# Side-chain replacements in a minibinder against Dendrobium RGA3

## The starting design

The target is the disease resistance protein RGA3 from Dendrobium, possibly a single domain of it, and the binder is an 86-residue minibinder.

Target sequence: MQTTNNCHLMLSDLQISDPSVLLMEPLRSIGSLKKLTINYNDGVVSFLNEAEQWFLRVSSSLSELNIWYLASSESLPSSLESLSSLQKLSIYDVPMLRELPNLPPSLRSLTIIDCHPELKERYRKDGGSDWHKIAHIPHIIISPRR

Starting binder sequence: MEVSVESVDGLTFVVLRDGDKRPAFVALAPGETLDDRYDLEELTERFLDQYADEDDDDEDASWFRILEALSELTGKPPPPPPRRRR

Predicted starting complex, target first:
Amino acid sequence: MQTTNNCHLMLSDLQISDPSVLLMEPLRSIGSLKKLTINYNDGVVSFLNEAEQWFLRVSSSLSELNIWYLASSESLPSSLESLSSLQKLSIYDVPMLRELPNLPPSLRSLTIIDCHPELKERYRKDGGSDWHKIAHIPHIIISPRR
Amino acid sequence: MEVSVESVDGLTFVVLRDGDKRPAFVALAPGETLDDRYDLEELTERFLDQYADEDDDDEDASWFRILEALSELTGKPPPPPPRRRR
């Protein structure tokens, strides 16, 4: 018998290290979430198909996404553009990340700290080849790893 | 402040509850437990990071409250206070 009590716990702030937990109950069936942090996982290289359906289910509620300390990840979740309520995206210490996907128009804050220096060059306000992808965001901080 | 371990449908969560604040959930990887996988300082940092965009007037006090709650939950003695944190 399925436990239903946690759907009323109002799971609003969740931290995970292994994205495969998003494919398992109770998280697989979650209908809303405000804040998600994915962190401390040296084994994640990319966010493949496992997460895409999950992001769609929370796309109208998720307001903050933090992707921190993913030493091997070369990409962000591909569904970021569909996160229609996302206000804050922060990326910290994801050194293999060299490019961002399209970002949702709702995004108001983008913070990228200690990531690959190519991100700063690619997204530089003047002259960056991909500046147009983030120019709509009011608050941008990109501070590459030293 | 209270920290608990909650299992739902085969996933294990460490949950921090502090008064009227939204509960903070850390989902463990499948098959992992709190035993040797997570030390007290690491879990304290994870929960403190959850509060990073709150109005936290005294981050050091929050650190010690979280660490004490985790020490009670796990039965592990808290480490001595650091002389200075980075």

All structures and binding effects described here are computational predictions, with no experimental measurement behind them.

The binder's strand 3 pairs with a target strand, F25 and A27 forming backbone hydrogen bonds with target D13 and Q15. To one side, binder V8, L11, F13 and P30 cover a largely nonpolar patch that includes target V21, M24, P26 and L27. To the other, helix 1 brings binder R46, D49 and Q50 against target Q15, K35, N39, Y40 and W68. Binder R22 forms a salt bridge with target D13.

Each mutant is compared with the parent sequence, meaning the best design up to that point. Replaced residues always belong to the binder.

## Helix 1, strand 2 and the arginine contacts

E42→F replaces a helix 1 glutamate that has no steady target contact. Compared with the parent sequence, it is predicted to preserve affinity. The new ring rests against target Y40 while binder P30 loses target V21, and the replacement is not kept.

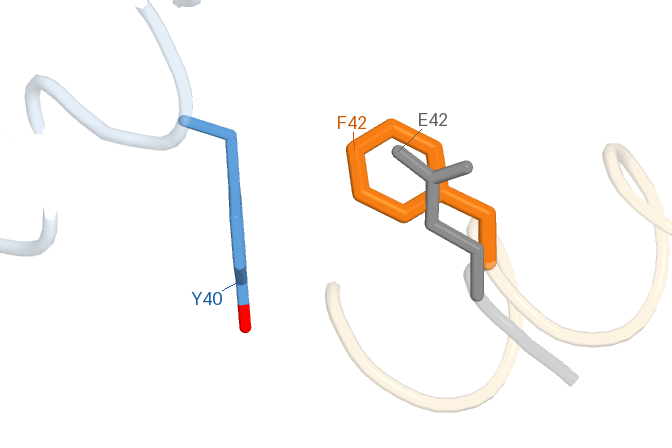
E42→F beside target Y40, with the old side chain in gray, the new one in orange and target residues in blue. Dashes in these pictures mark polar contacts in a single prediction; the text goes by what most predictions agree on, which may be fewer bonds.

L11→Y changes the strand 2 leucine lying against target V21, M24, P26 and L27. When it is introduced, predicted binding declines sharply. The mutant cannot be placed on the target with confidence, so its contacts are unknown. A rigid ring with a polar hydroxyl probably fits this patch poorly, and leucine stays.

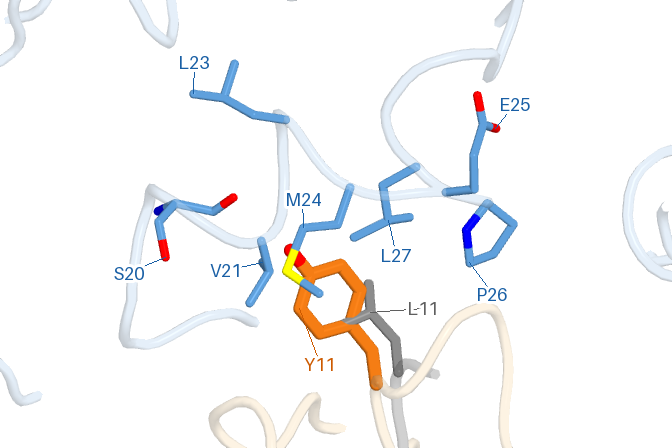
L11→Y, laid onto the earlier design's pose, with target residues S20, V21 and L23 through L27.

R22→Q + R46→D replaces the arginine paired with target D13 and the one reaching target Q15, S17, N39 and Y40. The pair amounts to a downgrade in modelled binding and is discarded. Q22 only grazes target S12, while D46 retains Q15 and N39 but not S17 or Y40. The lost salt bridge and the shorter reach at position 46 could each contribute.

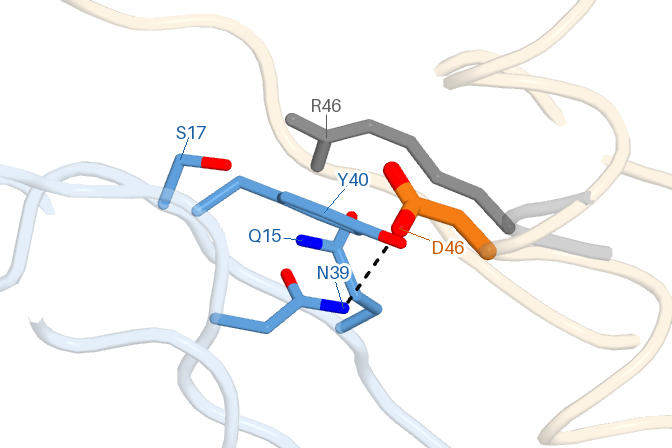
R46→D with target Q15, S17, N39 and Y40.

## Around target Q15

L34→I + Q50→V alters a loop residue with no steady contact and a glutamine that makes a backbone hydrogen bond to target K35. Predicted affinity improves, and this mutant becomes the parent sequence. V50 keeps that bond and nestles against target D13, L14, Q15 and K35. Binder D49 gains hydrogen bonds to target T37 and N39, though R46 loses its bond to target S17. A compact side chain may let the helix seat better, but I34, still out of contact, could also play a part.

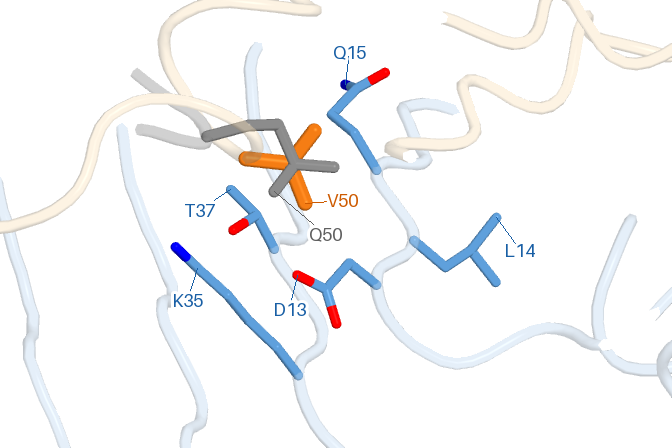
Q50→V with target D13, L14, Q15, K35 and T37.

F25→T replaces a strand 3 ring that now touches target L9, M10, L11 and L14. With this change, binding is expected to improve, and it is carried forward. T25 keeps target L11 and L14 and the backbone pairing with D13 and Q15. Binder R22 gains a hydrogen bond to target S12, although binder L11 and F13 lose some nonpolar contact. Threonine's branched side chain favors strands, which may matter more here than bulk.

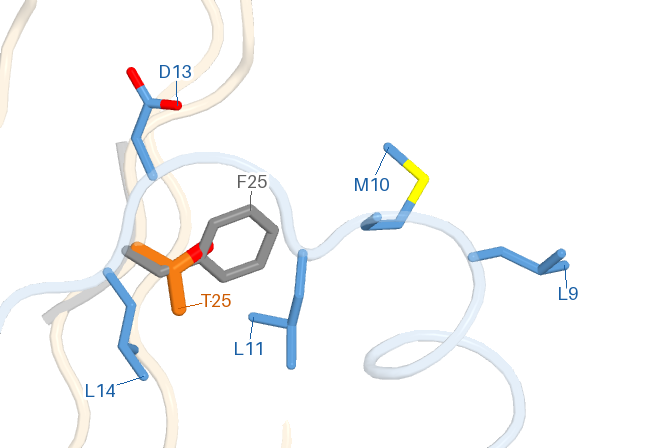
F25→T with target L9, M10, L11, D13 and L14.

R46→D + D49→E changes an arginine hydrogen-bonded to target Q15 and an aspartate that bonds to target T37, N39 and Y40 and lies against W68. The predicted outlook for binding is strongly negative, so the parent sequence stands. D46 still touches Q15 and E49 still touches W68, but neither keeps its hydrogen bonds. Losing this polar network is the likely cause, though the replacements cannot be judged separately.

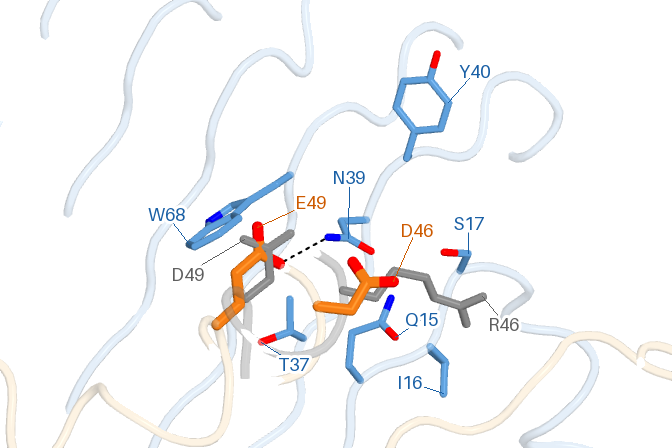
R46→D + D49→E with target Q15, I16, S17, T37, N39, Y40 and W68.

## Positions at the margins of the interface

E41→L + F47→L involves helix 1 residues that make no steady target contact. The pair is predicted to enhance affinity and enters the parent sequence. Neither leucine reaches the target, so contacts do not explain the gain. Leucine favors helices, and an effect on the binder's own fold is possible.

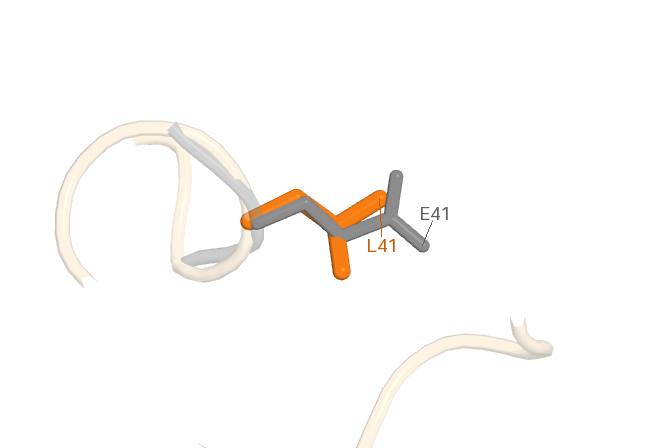
E41→L, with no target residue close enough to be drawn.

K21→R + A52→L + W63→Y + P80→A changes an alanine that brushes target K35, along with three residues lacking steady contact. When these are introduced, modelled binding improves, and all four are kept. L52 makes a backbone hydrogen bond to K35, and binder L11 regains target P26. The other new residues stay off the target. Firmer anchoring at K35 is plausible, but no single replacement can be credited.

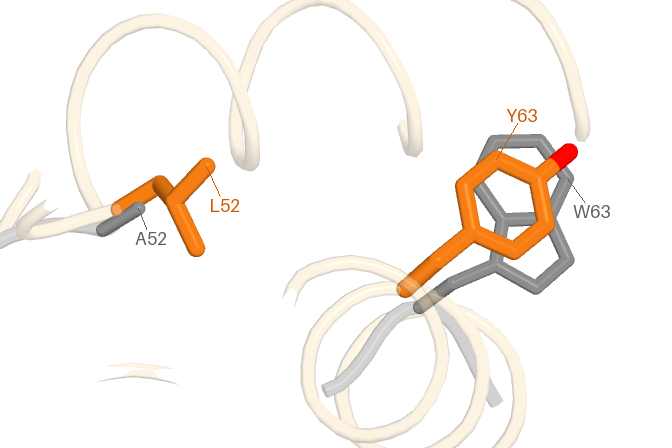
A52→L + W63→Y, with no target residue near enough to appear.

R37→K + Y38→D lies at the start of helix 1, where neither residue steadily touches the target. It is a neutral change for predicted binding and is not adopted. The new side chains also make no steady contact, which may explain the tolerance, and binder P30's loss of target V21 has no evident cost.

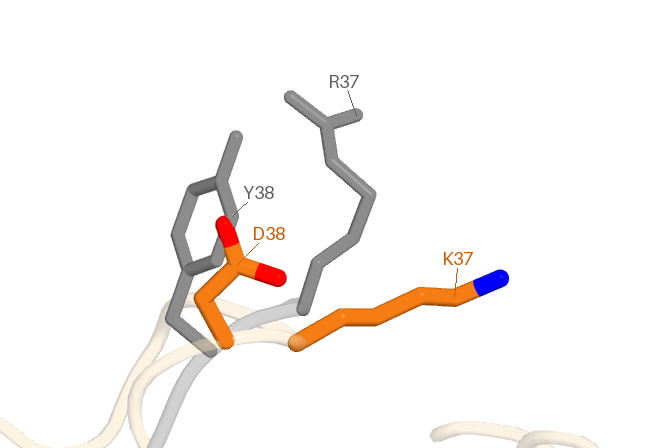
R37→K + Y38→D, with no target residue within drawing range.

## The target's D13 strand and its surroundings

R17→Q + V50→E replaces a noncontacting strand 2 arginine and the valine seated against target D13, L14, Q15 and K35. Computed affinity worsens greatly, and the mutant is dropped. E50 forms a salt bridge with K35 but sits near the like charge of D13, and the backbone bonds from position 50 to K35 and from binder D49 to target T37 disappear. The acid probably costs more than its salt bridge returns, although Q17, still out of contact, is not tested alone.

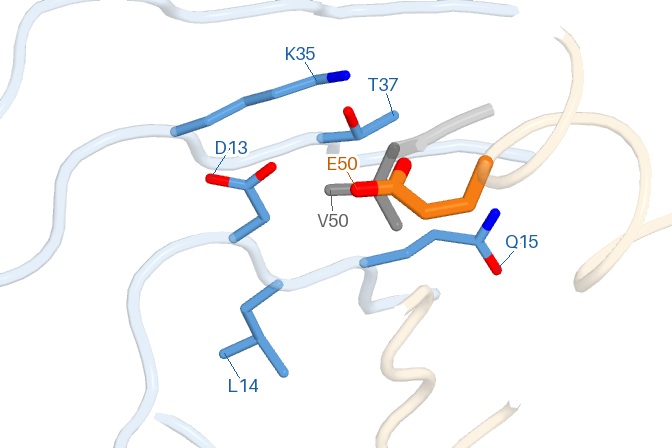
V50→E with target D13, L14, Q15, K35 and T37.

A24→S + V50→A changes the same valine and a strand 3 alanine that lightly touches target D13. Binding would probably be unaffected, according to the prediction, and the parent sequence is retained. S24 remains at the fringe of D13, while A50 gives up valine's side-chain contacts but keeps the backbone bond to target K35. Being small and uncharged thus seems more important at position 50 than making extensive contact.

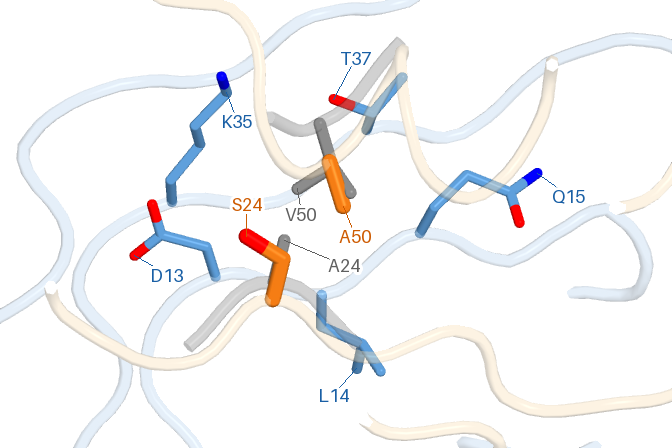
V50→A + A24→S with target D13, L14, Q15, K35 and T37.

V8→I + F13→L + A24→P + R86→Y spans several regions. V8 touches target P26, and F13 touches target L11, P26 and L27, whereas A24 only skims target D13 and R86 skims target Y40 and Y69. The computed outlook is negative, and none is kept. I8 holds P26, but L13 makes just glancing contact with target L9 and P26. P24 and Y86 remain marginal, near target D13 and Y92 respectively. Thinner coverage of the nonpolar patch or a proline in strand 3 could be responsible.

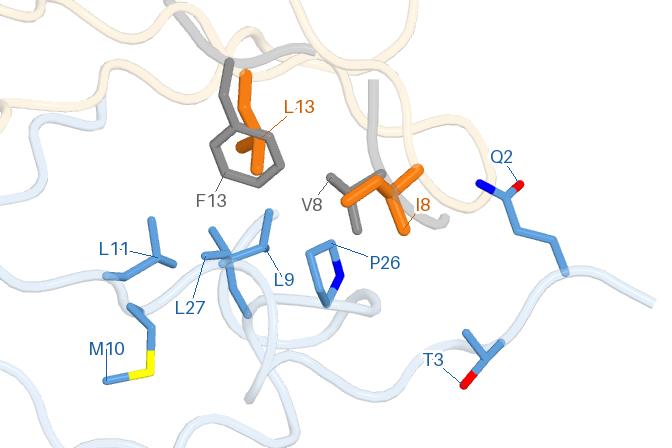
V8→I + F13→L with target Q2, T3, L9, M10, L11, P26 and L27.

P23→R + D49→E replaces a loop proline in faint contact with target M10, S12 and D13, and the aspartate bonded to target T37, N39 and Y40. It is predicted to reduce affinity severely and is set aside. E49 lies against target Y40 and W68 without those hydrogen bonds, R23 makes no steady contact, and binder R22 loses its salt bridge to D13. Both mutants containing E49 lose the same bonds, suggesting that glutamate is too long here, though the disturbed loop may add to the damage.

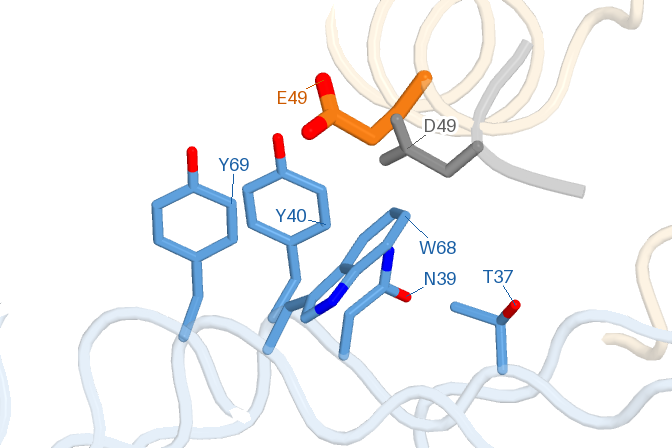
D49→E with target T37, N39, Y40, W68 and Y69.

## The binder's loops, strands and helix 1

D9→E + P30→K alters loop residues, the first touching target E25 and the second target V21 and M24. When they are introduced, predicted binding holds steady, and the parent sequence is unchanged. E9 still touches E25 despite their like charges, and K30 retains only M24. These edge positions may be exposed enough for water to screen the charges.

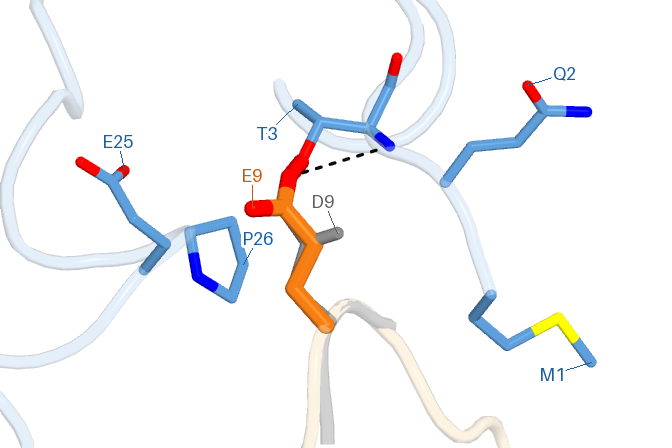
D9→E with target M1, Q2, T3, E25 and P26.

V50→D + L52→V changes residues that each make a backbone hydrogen bond to target K35, with V50 also touching target D13, L14 and Q15. This is a large downgrade in expected binding and is not retained. D50 gains a hydrogen bond to Q15 and a salt bridge to K35, but the backbone bonds to K35 vanish and V52 has no steady contact. Binder D49 also loses its bonds to target T37 and N39. As with glutamate, an acid at position 50 appears to unseat this end of the helix, though V52 may share the responsibility.

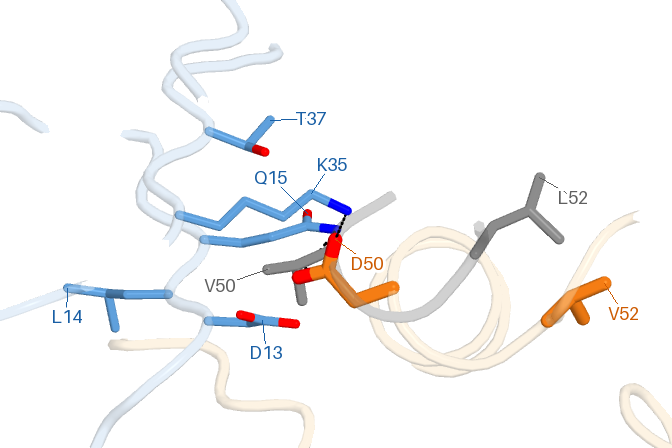
V50→D + L52→V with target D13, L14, Q15, K35 and T37.

R17→L + R46→I replaces one arginine without steady contact and another hydrogen-bonded to target Q15. Modelled affinity worsens, and both arginines stay. L17 remains off the target, while I46 touches Q15 but cannot bond to it through its side chain. Binder D49 loses its bond to target T37, and V50 its side-chain contact with target K35. A short, nonpolar residue may suit position 46 poorly, but an effect of L17 cannot be excluded.

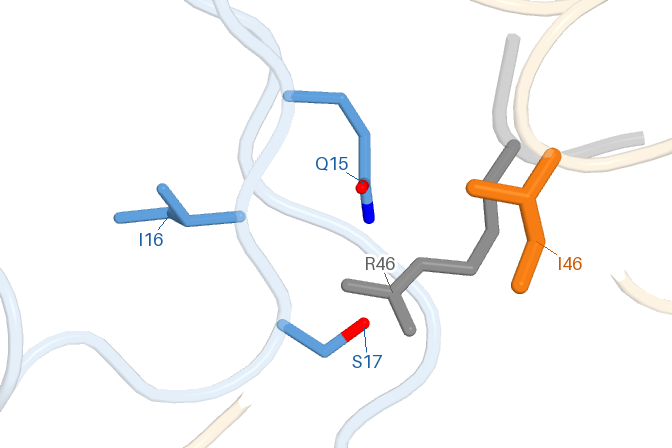
R46→I with target Q15, I16 and S17.

S7→E changes a strand 1 serine with no steady target contact. Binding is expected to be essentially unaffected, and the replacement is not taken up. E7 likewise stays clear of the target, so its charge probably has little to act on.

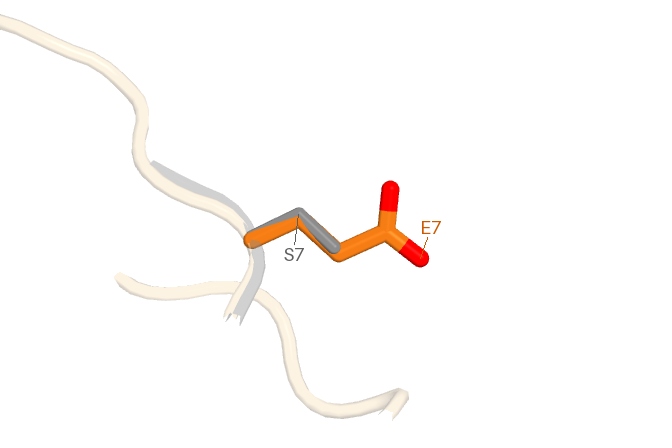
S7→E, with no target residue close enough to be shown.

A29→E + R46→K changes a loop alanine resting on target D18 and the arginine bonded to target Q15. The predicted outlook is neutral, leaving the parent sequence in place. E29 stays against D18 despite the like charge, and K46 touches Q15 and target Y40 without the hydrogen bond. Since mutants with aspartate or isoleucine at position 46 fare worse, length and positive charge may matter more than that particular bond.

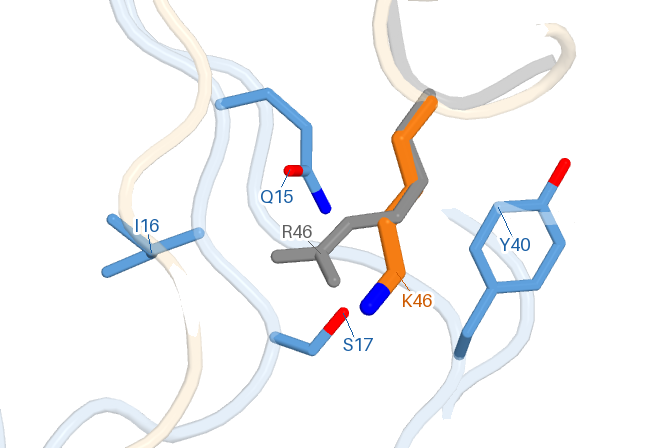
R46→K with target Q15, I16, S17 and Y40.

L40→I replaces a helix 1 leucine that has no steady contact. It is predicted to preserve affinity and is not carried forward. I40 also stays off the target, as might be expected of so conservative an exchange, and binder P30 again loses target V21 without apparent penalty.

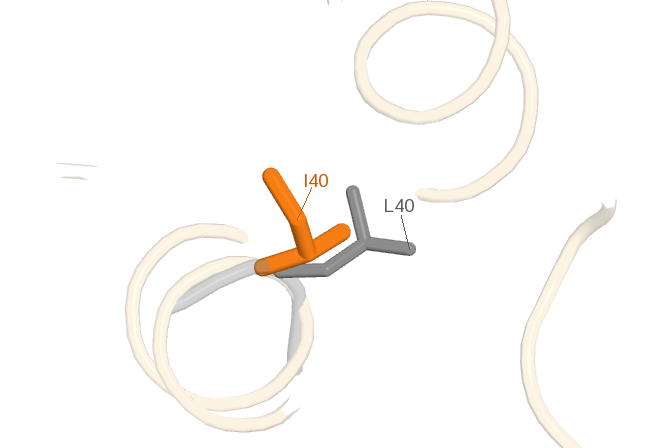
L40→I, with no target residue near enough to be drawn.

## The resulting complex

The best design carries K21→R + F25→T + L34→I + E41→L + F47→L + Q50→V + A52→L + W63→Y + P80→A. It is predicted to bind far better than the starting design, and its interface is modelled with confidence.

Final binder sequence: MEVSVESVDGLTFVVLRDGDRRPATVALAPGETIDDRYDLLELTERLLDVYLDEDDDDEDASYFRILEALSELTGKPPPAPPRRRR

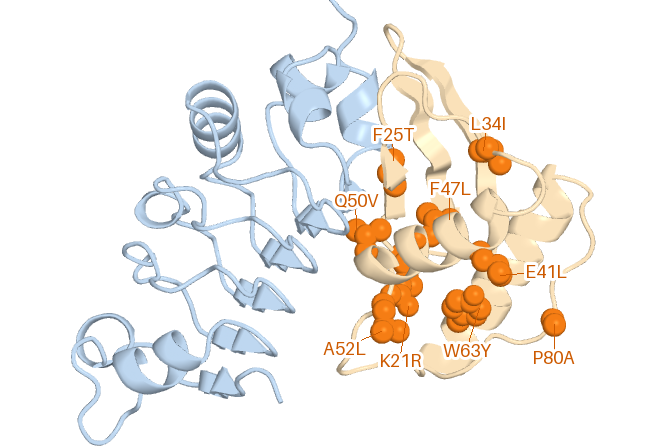
The whole final complex, with the target in pale blue, the binder in pale orange and side chains that differ from the start as orange spheres.

## What the target wants from a binder

The predictions favor a binder strand that pairs with the backbone of target D13 and Q15 through positions 25 and 27, with threonine preferred to phenylalanine at 25. Beside it, the patch formed by target V21, M24, P26 and L27 is best covered by nonpolar side chains: leucine rather than tyrosine at binder position 11 and, less certainly, phenylalanine at 13. Arginine at 22 supplies a partner for target D13.

Along helix 1, the predictions favor a long, basic residue at 46, aspartate at 49 to bond with target T37, N39 and Y40, and a small, uncharged residue such as valine or alanine at 50. The best design also holds target K35 through backbone hydrogen bonds from V50 and L52. Binder positions 7, 9, 29, 30, 37, 38, 40 and 42 tolerate the replacements tried.

The choices to avoid are tyrosine at 11 and, judging from mutants that also carry other replacements, aspartate or isoleucine at 46, glutamate at 49 and either acid at 50, even though an acid there forms a salt bridge with target K35.